Interviewer: The target is a DUF2267 domain-containing protein from Planosporangium: MEYSEFLDRVSARARLSPELAERLTRAVLRTLAERIDSGEADDLAGYLPEQVRGYLVKDRISAEGFTLPEFVRRVQLRAEVDPVRAENAVRAVLSVLHDAVEEAEWAELMAQLSLDFRGLFEAAPGSGPGGPSAPPGSR

The starting nanobody, numbered sequentially, is: QVQLVESGGGLVQPGGRLRLSCAASGFTFSAALMQWYRQSPGTERELVAAITSVRLRIDYGDSVKGRFTISRDNAKTTVYLEMNSLKPEDTATYYCSAFYGLSIYWGRGTQVTVSS

Folding the sequences together gives this model.
Amino acid sequence: MEYSEFLDRVSARARLSPELAERLTRAVLRTLAERIDSGEADDLAGYLPEQVRGYLVKDRISAEGFTLPEFVRRVQLRAEVDPVRAENAVRAVLSVLHDAVEEAEWAELMAQLSLDFRGLFEAAPGSGPGGPSAPPGSR
Amino acid sequence: QVQLVESGGGLVQPGGRLRLSCAASGFTFSAALMQWYRQSPGTERELVAAITSVRLRIDYGDSVKGRFTISRDNAKTTVYLEMNSLKPEDTATYYCSAFYGLSIYWGRGTQVTVSS
Repeated sequence: MEYSEFLDRVSARARLSPELAERLTRAVLRTLAERIDSGEADDLAGYLPEQVRGYLVKDRISAEGFTLPEFVRRVQLRAEVDPVRAENAVRAVLSVLHDAVEEAEWAELMAQLSLDFRGLFEAAPGSGPGGPSAPPGSR
Repeated sequence: QVQLVESGGGLVQPGGRLRLSCAASGFTFSAALMQWYRQSPGTERELVAAITSVRLRIDYGDSVKGRFTISRDNAKTTVYLEMNSLKPEDTATYYCSAFYGLSIYWGRGTQVTVSS
């Protein structure tokens, strides 16, 4: 996925200006790098455009085990935005990451995150990406 | 159409053993995060175990670590839960679950009852 397309999808899904979408993408990816181990961060970086790979560089090998509220708080502080905008950006960036990676690698990422991260995607109808393809019978 | 069908539940004595199976269809099984959850009446659903495909990353709920083993067979599109040293507090409806794409899918559940 190209860099401009990545940011356009984040901007659209989070309802953000291009400048704010870029700032929040940086904040989310840097926070994600802290939350996941170095092996997962390296794997994700391989699917991303060059311009954002640096945000997944970790200071340490191990993951910090914080939950979604702390993830959102760190994004809020890094991007200097309100909590609602920060959470929407987390949801948007993760959903664009899903578009960018192979499905099996997405499963590896989501397995490292705490269970409350999966709750981001049980949202009400109409919050999915353009043209969602959820399998029939999703509960 | 996604289908998750659990089997292998039943009544067992404390200290006993059971093996649950979940047959899956309607999605790319080898690309899904497969999970077991359980729920007793009046409680919230809790994670029992989870397993990925590529790196076979495995997580367990604290209350079942060392007693339960999750595994998967991608060729049979089936996930298993081997339950050992069962206790009365393990009594619950056990649900197979798949996290695939941006959605969580659930089976109908199978009852496990641990009672003397």

Designer: All structures and outcomes here are computed, and none is confirmed by experiment.

Interviewer: How does the binder swap F99->Y change binding?

Designer: It boosts predicted binding and becomes the parent. In CDR3, phenylalanine lies against the target's W106, M110, R118 and F121, while tyrosine, with its added hydroxyl, keeps only M110 and R118. The contacts don't explain the gain.

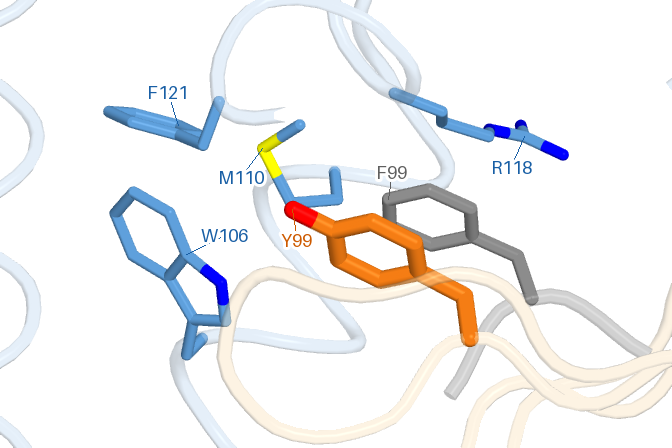
F99->Y near the target's W106, M110, R118 and F121, with the old side chain gray, the new one orange and target residues blue. The close-ups each come from a single predicted structure, whose polar contacts are dashed; the description keeps to bonds found in a majority of the models.

Interviewer: How do Y100->L and S103->G look together?

Designer: Very poor in the prediction, so the parent stays. These CDR3 residues had rested on the target's E103 and grazed its E122, respectively; now the binder has no reliable placement. Losing the aromatic ring or loosening the loop with glycine could be responsible.

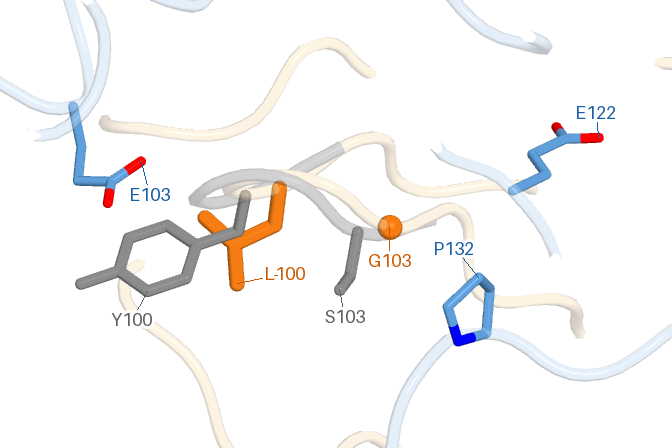
Y100->L and S103->G with the target's E103, E122 and P132.

Interviewer: After R55->K and I104->M, does the binder attach better?

Designer: Yes, it is predicted to, and both carry forward. In CDR2, lysine keeps salt bridges to the target's E40, D43 and E105, losing the one to E108, so this acidic patch still meets a positive charge. In CDR3, methionine leans on the target's R118 as isoleucine did. Neither swap can be credited alone.

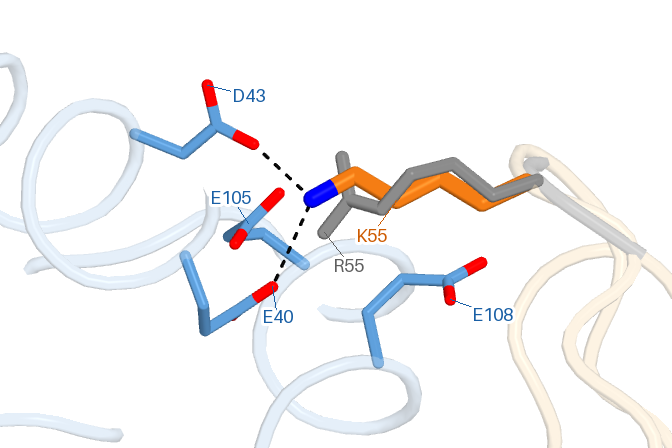
R55->K with the target's E40, D43, E105 and E108.

Interviewer: What happens to affinity with T52->I, V54->I and Y99->L?

Designer: Predicted affinity falls sharply, with no dependable pose, and the parent stands. Isoleucine lacks the hydroxyl that lets the binder's T52 hydrogen-bond to the target's E108, which the backbone of binder V54 also holds. Leucine removes the ring beside the target's W106, M110 and R118. Any of these swaps might matter.

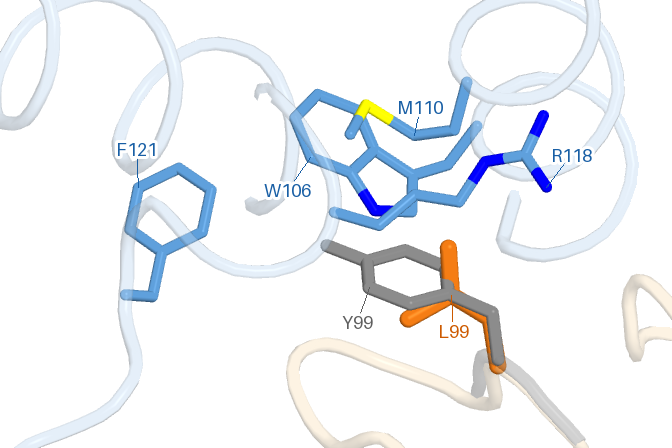
Y99->L, laid onto the parent's pose, with the target's W106, M110, R118 and F121.

Interviewer: Should S30->M and Y100->H go into affinity maturation?

Designer: No; they seem to undermine modelled binding badly. CDR1 position 30 only brushes the target's A104 either way, but histidine mostly loses tyrosine's contact with target E103. The pose shifts, and the binder's A31 leaves target A104. Perhaps the larger ring helps seat the binder.

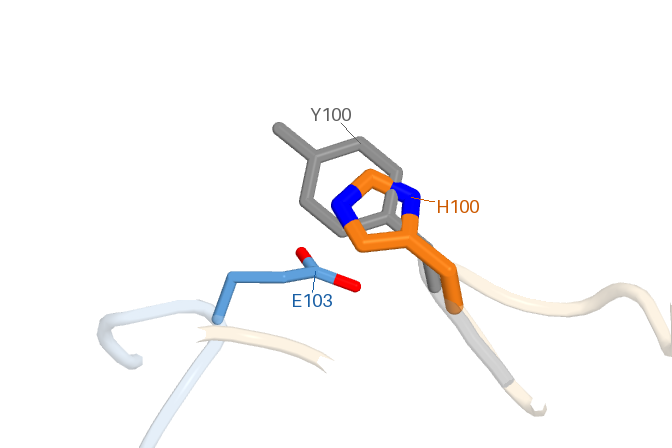
Y100->H with the target's E103.

Interviewer: What do A50->D, V54->H and S103->R do?

Designer: They strengthen predicted binding, making a new parent. In CDR2, aspartate turns a faint contact with the target's R118 into a salt bridge. Histidine keeps the backbone hydrogen bond to target E108 and adds packing against it and A104. Arginine just reaches the target's E122, P132 and S133, while the binder's G101 loses its hydrogen bond to target W106. The new charge pair is a plausible contributor, but isn't isolated.

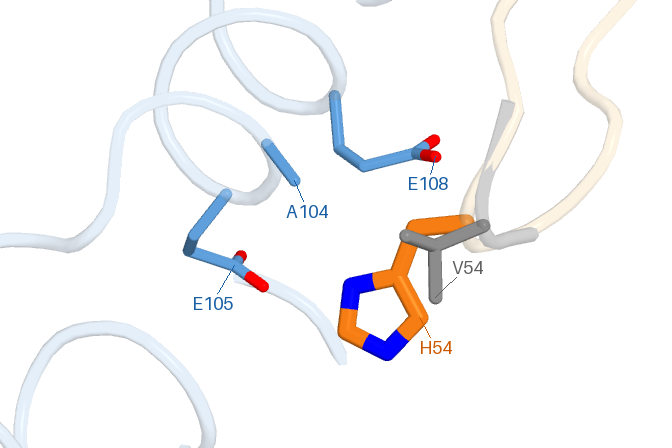
V54->H with the target's A104, E105 and E108.

Interviewer: How does L33->Y look?

Designer: Predicted binding deteriorates severely, so leucine stays. This CDR1 side chain nestles among the target's A107, M110, A111 and R118. With tyrosine, no convincing pose emerges, suggesting the ring is too bulky for that snug spot against the helix.

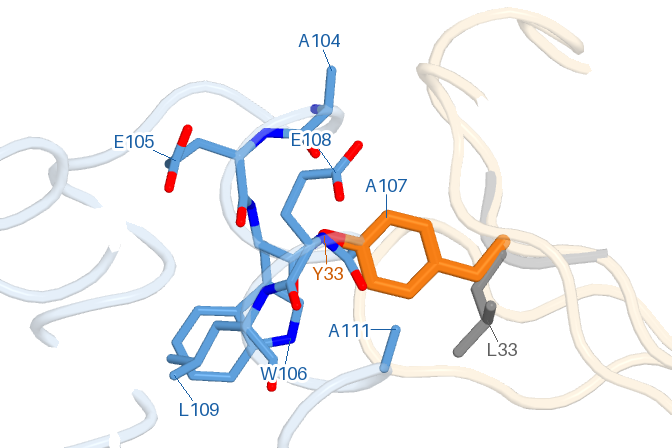
L33->Y, laid onto the parent's pose, with target residues including A107, E108 and A111.

Interviewer: Does the binder attach better with A31->S and Y100->R?

Designer: No, it is expected to attach less well, and both are dropped. Serine preserves alanine's contacts with the target's E103 and A104. Arginine hardly meets target E103, despite the opposite charge. That hints that tyrosine's broad face matters more here than charge.

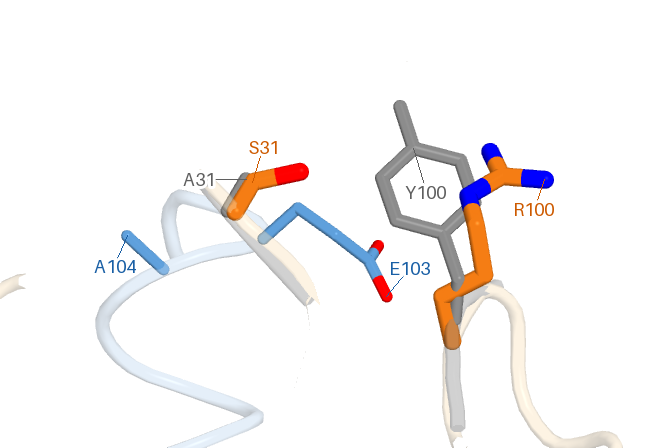
A31->S and Y100->R with the target's E103 and A104.

Interviewer: And the affinity with A31->E and R103->K?

Designer: Predicted affinity holds about steady, and the parent is kept. Glutamate still sits against the target's E103 and A104, apparently tolerated beside another acid. Lysine retains only arginine's light touch on target E122, and the binder's framework R45 picks up target P135.

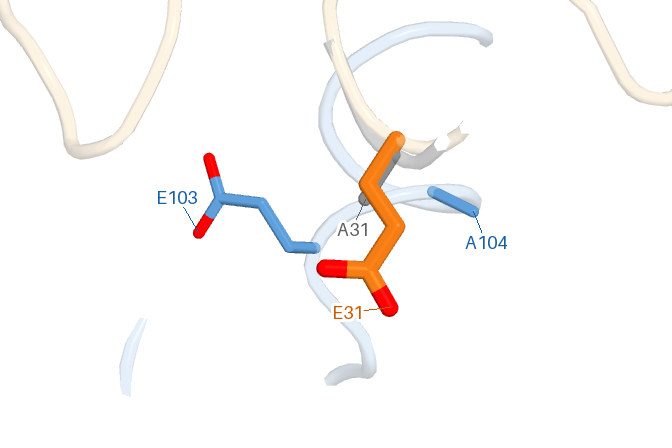
A31->E with the target's E103 and A104.

Interviewer: Are T52->R and Y105->D worth carrying forward?

Designer: No; modelled binding suffers greatly, and the pose becomes uncertain. Arginine could complement the target's E108, but may not fit where compact threonine hydrogen-bonds to it. In CDR3, aspartate removes a ring that lay against target P132. The two effects can't be separated.

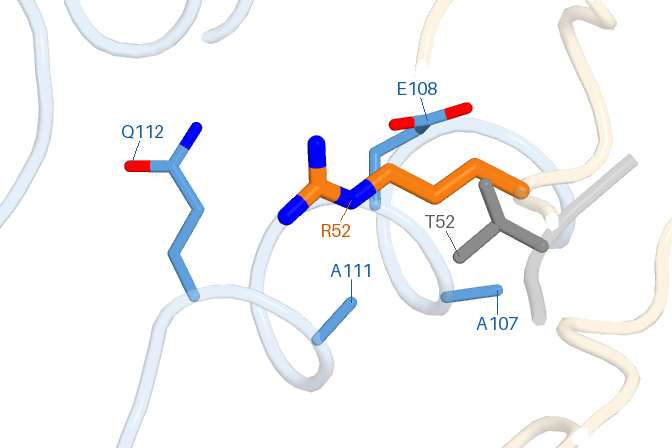
T52->R with the target's A107, E108, A111 and Q112.

Interviewer: How do L56->G and Y99->F change binding?

Designer: They boost it in the prediction, giving the next parent. CDR2 position 56 only skims the target's E108, before and after. Phenylalanine regains target W106, the binder's G101 recovers its hydrogen bond to that tryptophan, and binder L102 gains target S95. Since tyrosine won earlier, either the surroundings change the preference or glycine supplies the gain.

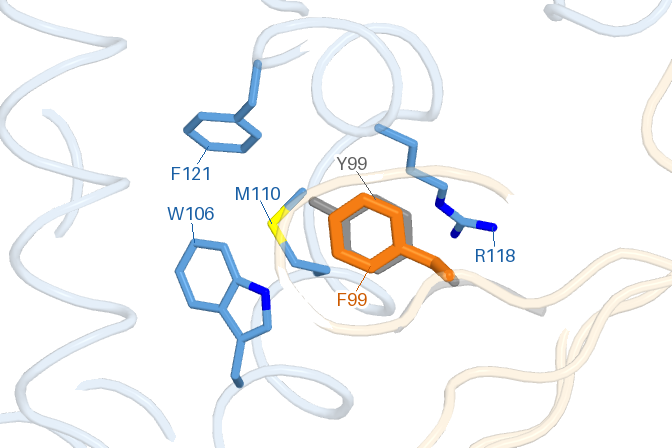
Y99->F with the target's W106, M110, R118 and F121.

Interviewer: How about A31->K with L102->P?

Designer: Predicted binding is far poorer, so neither is kept. Lysine maintains the contacts with target E103 and A104. But leucine in CDR3 fills a site lined by the target's S95, H98, W106 and F121, which proline scarcely reaches. The binder's G101 and M104 also lose backbone hydrogen bonds to target W106 and E122, so proline probably distorts the loop.

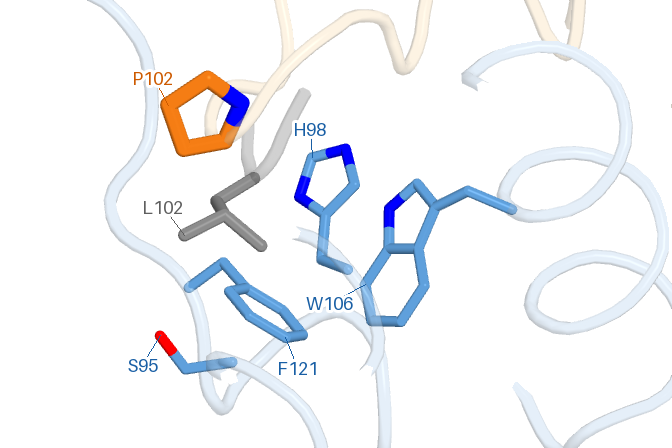
L102->P with the target's S95, H98, W106 and F121.

Interviewer: Does it attach better after R57->N and L102->D?

Designer: No, much less well by prediction, with no trustworthy pose; the parent remains. Asparagine lacks the charge behind this CDR2 arginine's salt bridges to the target's D37 and E108. Aspartate puts a charge where leucine met the target's aromatic W106 and F121. Either could be costly.

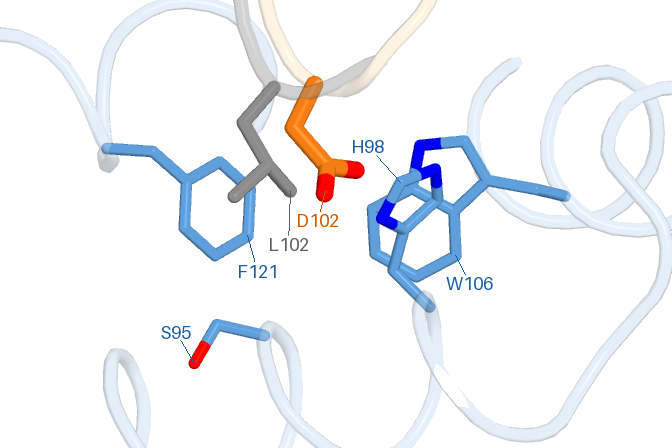
L102->D, laid onto the parent's pose, with the target's S95, H98, W106 and F121.

Interviewer: Describe the affinity after A31->D, T52->S and S53->F.

Designer: Predicted affinity drops steeply, the binder can't be placed with confidence, and all are discarded. Aspartate would sit by the target's E103, though glutamate was tolerated there. Serine keeps threonine's hydroxyl but loses a methyl beside target E108, and phenylalanine adds bulk where serine grazed that same residue. The cause is unresolved.

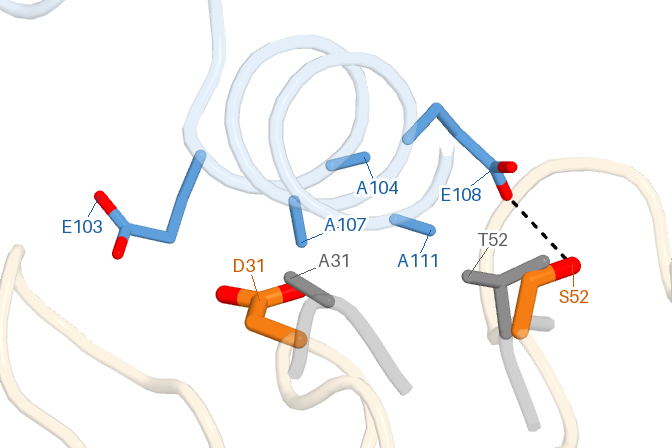
T52->S and A31->D with the target's E103, A104, A107, E108 and A111.

Interviewer: Should R57->S and F99->Y be adopted?

Designer: No; they seem to weaken modelled binding greatly. Serine hydrogen-bonds to the target's E108 but gives up arginine's salt bridges and its packing against target A111 and Q112. Tyrosine hydrogen-bonds to target W106, while the binder's G101 loses its own bond there. As tyrosine once helped, losing arginine is the likelier cause.

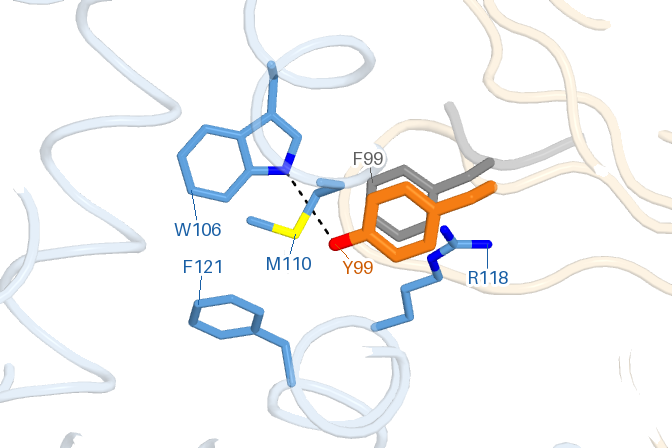
F99->Y with the target's W106, M110, R118 and F121.

Interviewer: Which design comes out best overall?

Designer: The parent formed with L56->G and Y99->F: QVQLVESGGGLVQPGGRLRLSCAASGFTFSAALMQWYRQSPGTERELVADITSHKGRIDYGDSVKGRFTISRDNAKTTVYLEMNSLKPEDTATYYCSAFYGLRMYWGRGTQVTVSS

Relative to the start, it carries A50->D, V54->H, R55->K, L56->G, S103->R and I104->M. Its predicted binding is far better, and its modelled interface is confident.

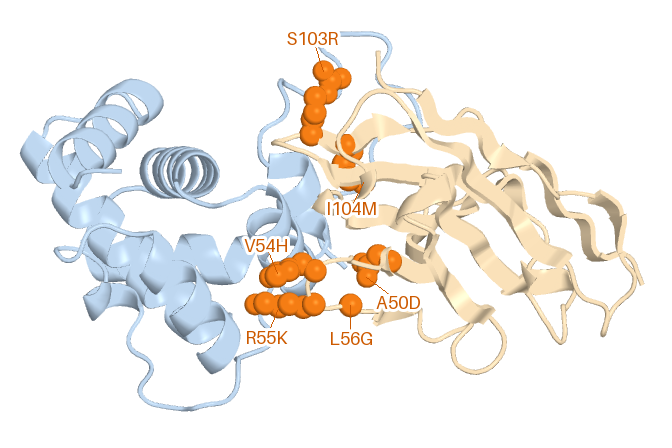
The final complex, with the target pale blue, the binder pale orange and side chains that differ from the start as orange spheres.

Interviewer: What does this target want from a binder?

Designer: The predictions favor matched charges in CDR2: positive K55 and R57 facing the target's D37, E40, D43, E105 and E108, and negative D50 facing its R118. Compact T52 and the backbone at binder positions 54 and 55 hydrogen-bond to target E108.

They also favor close hydrophobic packing: binder L33 against target M110 and A111, an aromatic ring at 99, tyrosine at 100, and L102 against target W106 and F121, with G101 supplying backbone hydrogen bonds. Binder positions 31 and 103 appear more forgiving.

The clearest thing to avoid is tyrosine at 33. Replacing the binder's T52, R57, Y100 or L102 also accompanies poorer predictions every time, though always alongside other swaps.